Substitutions in a minibinder against a DUF1844 domain-containing protein

The target is a DUF1844 domain-containing protein from Actinomycetota.

Target sequence: MSDESDDFSEPPTDDDFAELDRELQEARARVAEAPVETVITNHAVGLYELAAIHLSASPPDLEAAALAIDAFACLIEGLAGRLGEESSTLEAALANIRMAFVQVKQMTAGEAQAE

Starting binder sequence: NSAIYFLIEIIIHFAEKGILDPSEGRQARIQLTSVILFEHILNRIDDHDHDHDHDHDHDKRKENISKIMKNLMKQFIKFLMKIIKKKKKKKKKQ

All structures and binding effects described here come from computation, not from measurement.

1. L37F/F38L changes two neighbors on the binder's second helix. L37 rests against target A52, L55 and A100, and F38 against target N96 and A100. The mutant ranks far worse than the starting design, which remains the parent sequence. It has no reliable bound pose. Moving the ring one position along may crowd one spot and underfill the next.

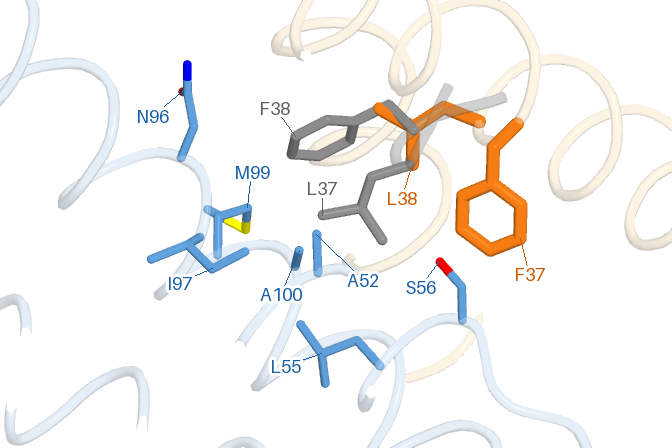
L37F/F38L on the parent's pose near target A52, L55, N96 and A100, with old side chains gray, new ones orange and target residues blue. In every panel, a dashed line is a polar contact in that particular model; the text counts only contacts that most of the models share.

2. I30V/I68L alters binder I30, which contacts target V45, Y48 and T89, and I68, which only grazes target N96 and M99. The predicted loss is large, and the binder cannot be placed with confidence. Valine is one carbon shorter and may leave a gap at position 30, but I68L could also contribute.

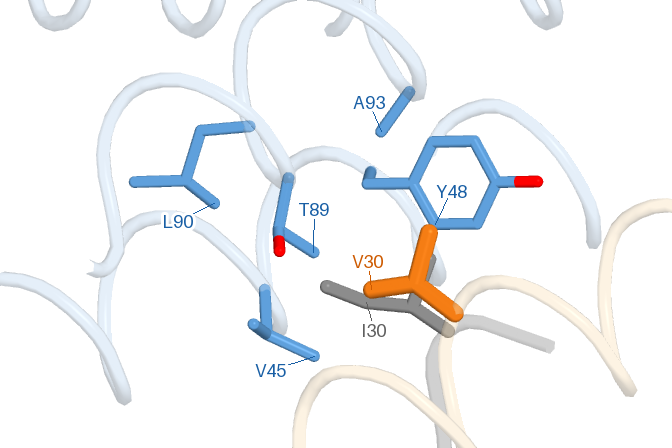
I30V with target V45, Y48 and T89.

3. R26N/F38L pairs the shortening of F38 with a change at binder R26, which lies along target T41, N42 and V45 and forms a salt bridge with E86. Predicted affinity is much lower, with no dependable pose. Asparagine lacks arginine's reach and charge, and leucine covers less surface than phenylalanine, so either could be responsible.

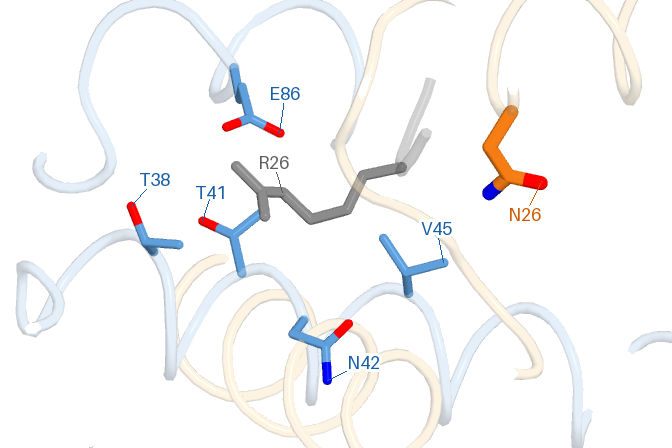
R26N on the parent's pose near target T41, N42, V45 and E86.

4. S23P/L37Y/F38H replaces binder S23, in marginal contact with target E86, and the L37 and F38 pair around target A100. This mutant ranks far lower, and its placement is uncertain. Polar rings probably suit this largely nonpolar patch poorly, and proline may disturb the helix.

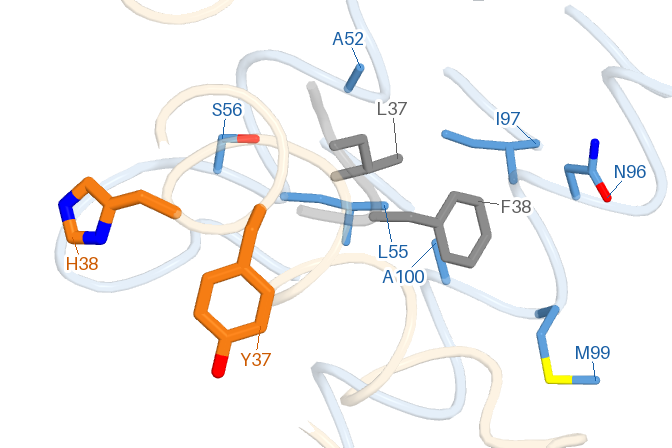
L37Y/F38H on the parent's pose near target A52, L55, N96 and A100.

5. R44M/I68Q changes binder R44, which touches target M107, hydrogen bonds to T108 and pairs with E111, along with I68 at the fringe of target N96 and M99. The mutant is predicted to bind more tightly and becomes the parent sequence. M44 gives up the polar contacts and packs against target V104 and M107. Q68 hydrogen bonds to target N96 and touches M99, which binder F38 now reaches too. Nonpolar packing may be worth more here than the salt bridge, although the two substitutions cannot be judged separately.

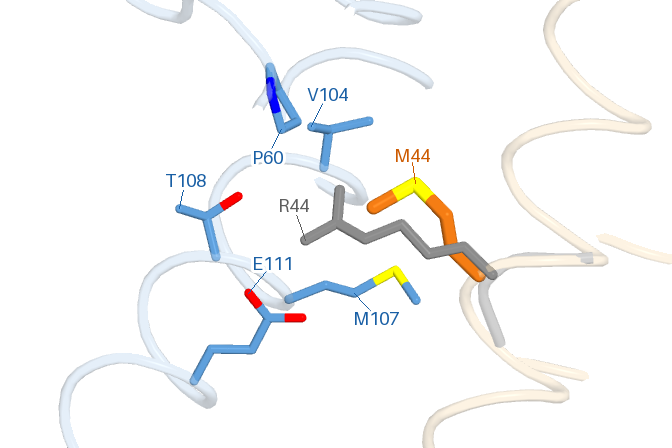
R44M with target V104, M107, T108 and E111.

6. R29N/L37W/F38T involves binder R29, which hydrogen bonds to target N42, touches V45 and forms a salt bridge with E49. L37 and F38 cover target L55, N96, M99 and A100 between them. A large predicted loss follows, and no convincing pose emerges. Asparagine cannot keep the salt bridge, tryptophan may be too bulky, and threonine is probably too small.

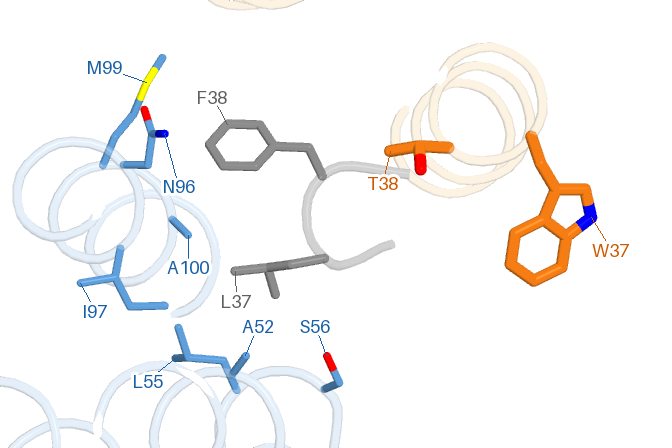
L37W/F38T on the parent's pose near target L55, N96, M99 and A100.

7. R26W/I45L/N64F replaces the binder's salt-bridge partner for target E86, along with I45, which touches target M107, and N64, which brushes target M99. The mutant ranks worse. W26 spreads over target T41, V45, E86, T89 and L90, L45 keeps M107, and F64 packs against M99. Binder R29, I30 and T33 also gain contacts, but the E86 salt bridge and Q68's hydrogen bond to target N96 disappear. The extra packing apparently does not make up for what is lost.

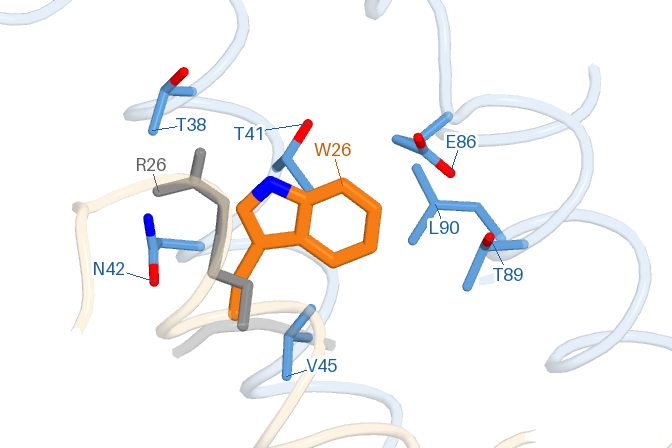
R26W with target T41, V45, E86, T89 and L90.

8. R26Y/S34T/I65A changes R26 again, together with binder S34, which hydrogen bonds to target Y48, and I65, which rests on target M99 and Q103. It is predicted to bind much more weakly and has no trustworthy pose. Tyrosine removes the charge facing target E86, threonine's methyl may crowd Y48, and alanine likely gives up packing.

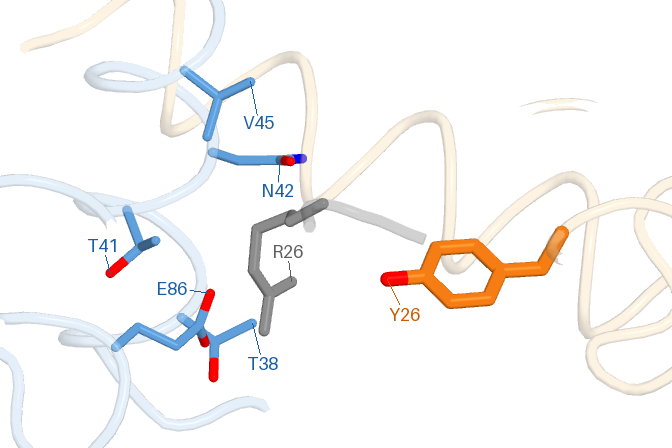
R26Y on the parent's pose near target T41, N42, V45 and E86.

9. H48L/E63K/K87Y alters binder H48, which touches target M107 and E111 and hydrogen bonds to the latter. Binder E63 and K87 make no lasting target contact. The result is a predicted gain, and this mutant is carried forward as the parent sequence. L48 contacts only M107, while K63 and Y87 remain uninvolved. Leucine plausibly suits the nonpolar methionine better, though indirect effects from the other two substitutions are possible.

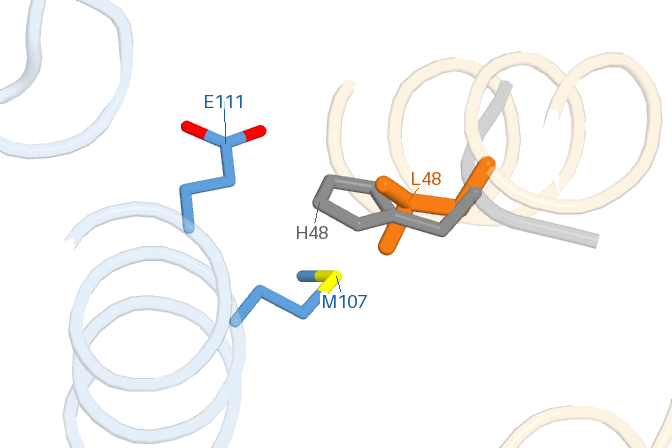
H48L with target M107 and E111.

10. I30R/S34I/F38A affects binder I30, against target V45 and Y48, S34, bonded to Y48, and F38, over target N96, M99 and A100. The mutant ranks far worse, without a credible pose. It puts a charge on a nonpolar contact, removes a hydroxyl and deletes a ring, and any of these could explain the result.

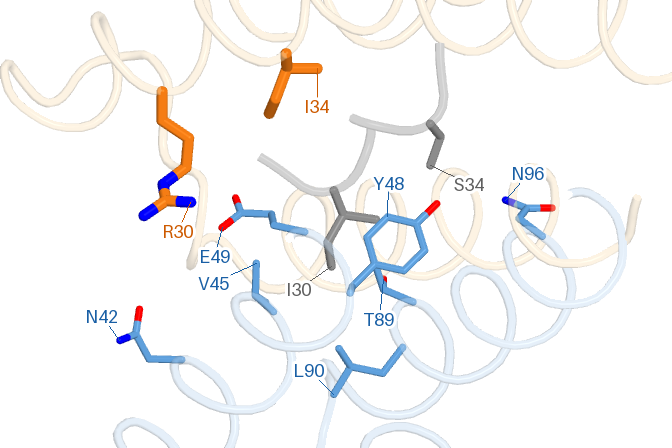
I30R/S34I on the parent's pose near target V45, Y48 and T89.

11. S23Q/F38H/L72T combines a change at F38 with two at the margins, where binder S23 grazes target E86 and L72 grazes target N96. Predicted affinity is far lower. Q23 packs against E86, but H38 and T72 hold no stable contact, and the hydrogen bonds from binder S34 to target Y48 and binder Q68 to target N96 both vanish. The smaller, more polar histidine may fail to seat this part of the helix, loosening nearby contacts.

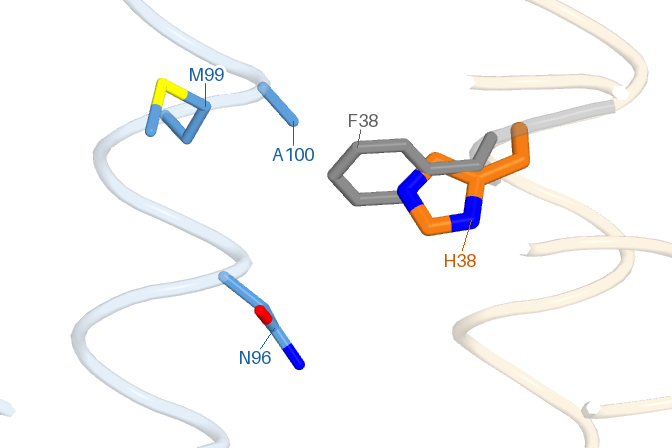
F38H with target N96, M99 and A100.

12. I30M/H40S replaces binder I30, on target V45 and Y48, and H40, which leans on target S56. This mutant ranks lower. M30 keeps both contacts and adds target L90, and binder M44 picks up target S56 and P60, but S40 hardly reaches S56. Losing histidine's packing or isoleucine's more rigid shape may outweigh the additions.

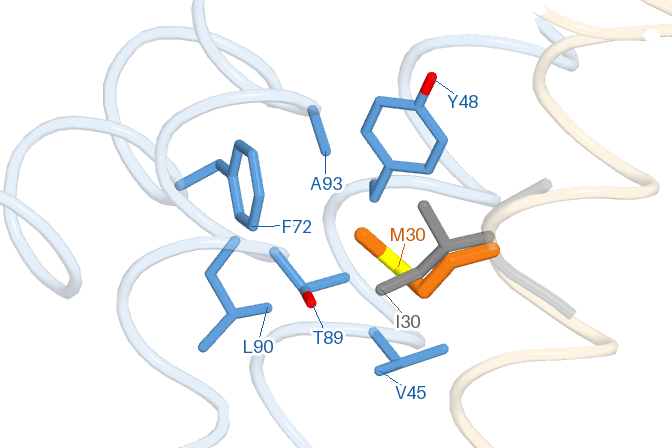
I30M with target V45, Y48 and L90.

13. Y5D/L48M/Q68T changes binder Y5, which has no persistent target contact, L48, on target M107, and Q68, which bonds to target N96 and touches M99. Predicted affinity is essentially unchanged, and the parent sequence is kept. D5 makes no steady contact, M48 still meets M107, and T68 retains M99 without the hydrogen bond. That bond therefore looks dispensable, unless another substitution offsets its loss.

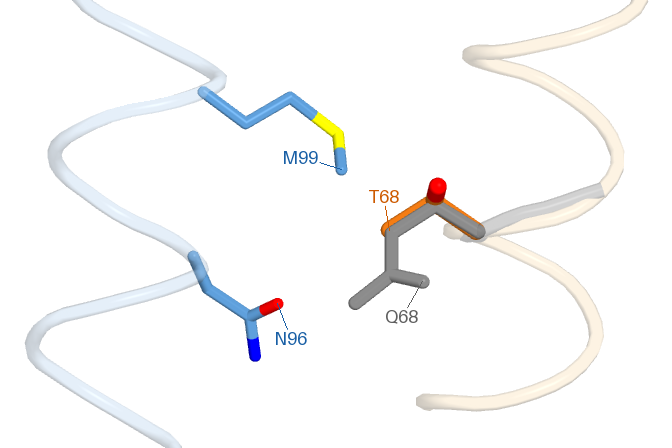
Q68T with target N96 and M99.

14. R26H/F38Y/R61K alters the binder's contacts with target E86 (R26), the patch around A100 (F38) and Q103 (R61). The predicted loss is severe, leaving the binding mode unresolved. Histidine is short and mostly neutral, making it an unlikely partner for E86, and tyrosine's hydroxyl may not fit at position 38. The effect of R61K is unclear.

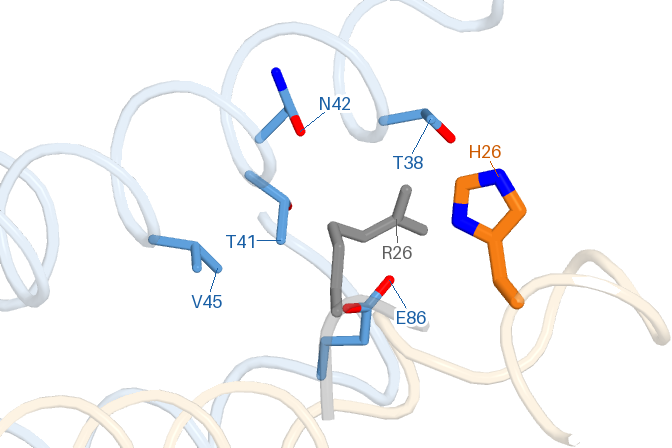
R26H on the parent's pose near target T41, N42, V45 and E86.

15. R26K/I30F/M44F replaces binder R26, paired with target E86, I30, on target V45 and Y48, and M44, on target M107. The mutant ranks much lower and finds no reliable pose. Keeping a positive charge at position 26 is not enough in this combination. Lysine may miss arginine's geometry, or the new rings may be too bulky.

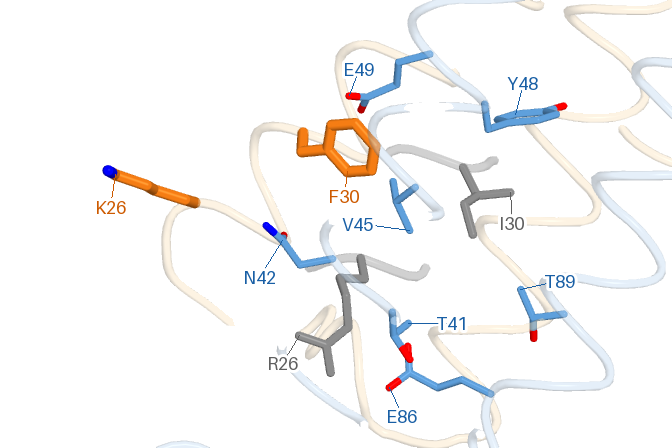
R26K/I30F on the parent's pose near target V45, Y48 and E86.

16. R29K/F38L/R61Y changes binder R29, which links target N42 and E49, F38, beside target A100, and R61, on target Q103. It is predicted to bind far more weakly, with no dependable placement. Lysine may struggle to hold two polar partners at once, but F38L has already accompanied large predicted losses and could account for this one.

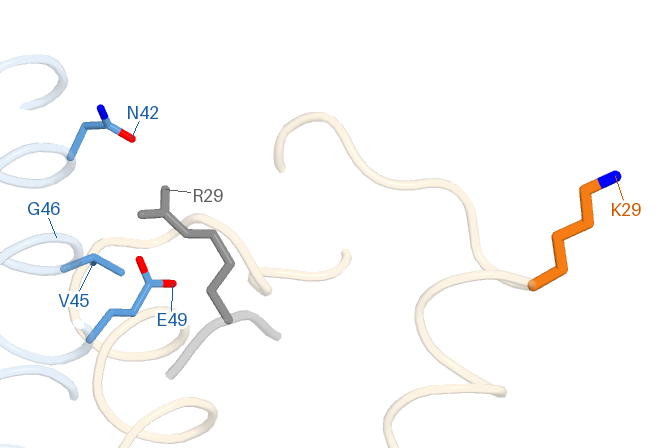
R29K on the parent's pose near target N42, V45 and E49.

17. R26E/R29H/F38M replaces the binder arginines paired with target E86 and E49, plus the ring over target N96, M99 and A100. Predicted affinity is again much lower, and the pose is undetermined. Glutamate would likely repel E86, histidine is a poor substitute opposite E49, and methionine lacks phenylalanine's flat face.

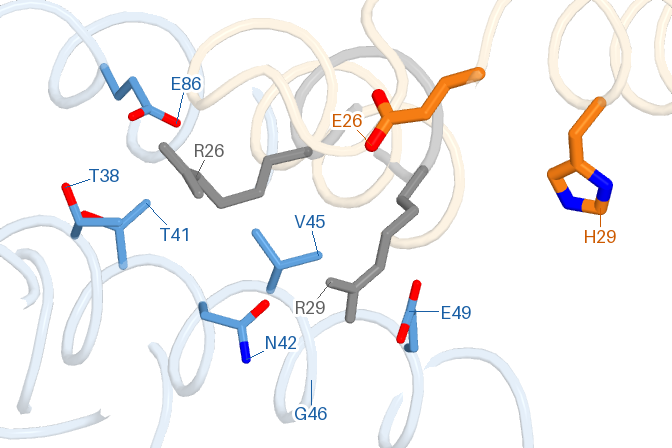
R26E/R29H on the parent's pose near target N42, E49 and E86.

18. F38L/I65E/L72W changes binder F38, on target N96, M99 and A100, I65, on target Q103, and L72, just within reach of N96. The mutant ranks far worse and cannot be placed reliably. Losing the phenylalanine is again a plausible cause, though the new charge at 65 or bulk at 72 may contribute.

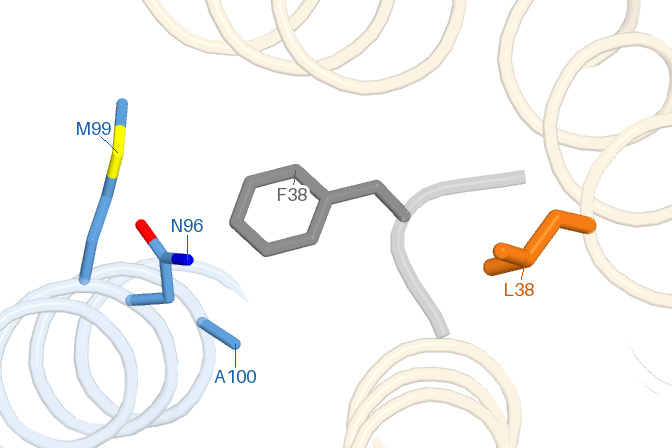
F38L on the parent's pose near target N96, M99 and A100.

The best design overall is mutant 9, which carries R44M/H48L/E63K/I68Q/K87Y. It ranks better than the starting design and has a confidently predicted interface.

Final binder sequence: NSAIYFLIEIIIHFAEKGILDPSEGRQARIQLTSVILFEHILNMIDDLDHDHDHDHDHDKRKKNISKQMKNLMKQFIKFLMKIIKKYKKKKKKQ

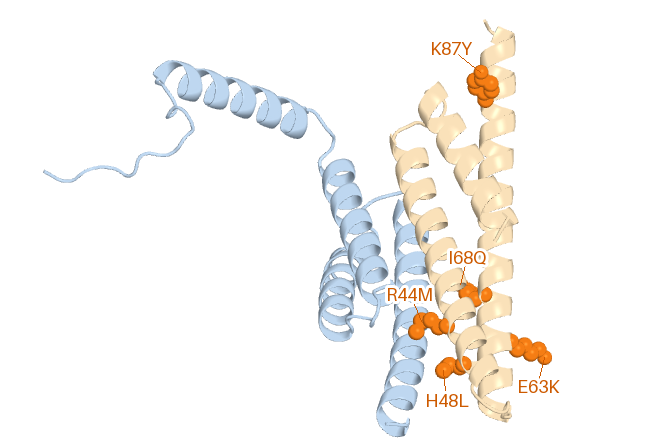
The final complex, with the target pale blue, the binder pale orange and side chains that differ from the start as orange spheres.

The predictions favor a binder whose second helix is charged at one end and nonpolar toward the other. Arginines at binder positions 26 and 29 pair with target E86 and E49. Binder I30 packs against target V45 and Y48, and the small hydroxyl side chain of S34 bonds to Y48. Binder L37, F38 and I41 surround target A100, while H40 covers target S56. Around target M107, the predictions favor aliphatic or methionine side chains, namely M44, I45 and leucine or methionine at 48, even at the cost of polar contacts with E111. From the third helix, binder R61 and I65 rest on target Q103, and either glutamine or threonine at 68 can meet target M99.

Above all, the predictions argue against replacing binder F38, since every mutant that does so ranks far worse. They also disfavor removing either of the arginines at 26 and 29, reshaping I30 or putting an aromatic ring at 37. Each of these changes was tried only alongside others, so they are patterns across mutants, not isolated effects.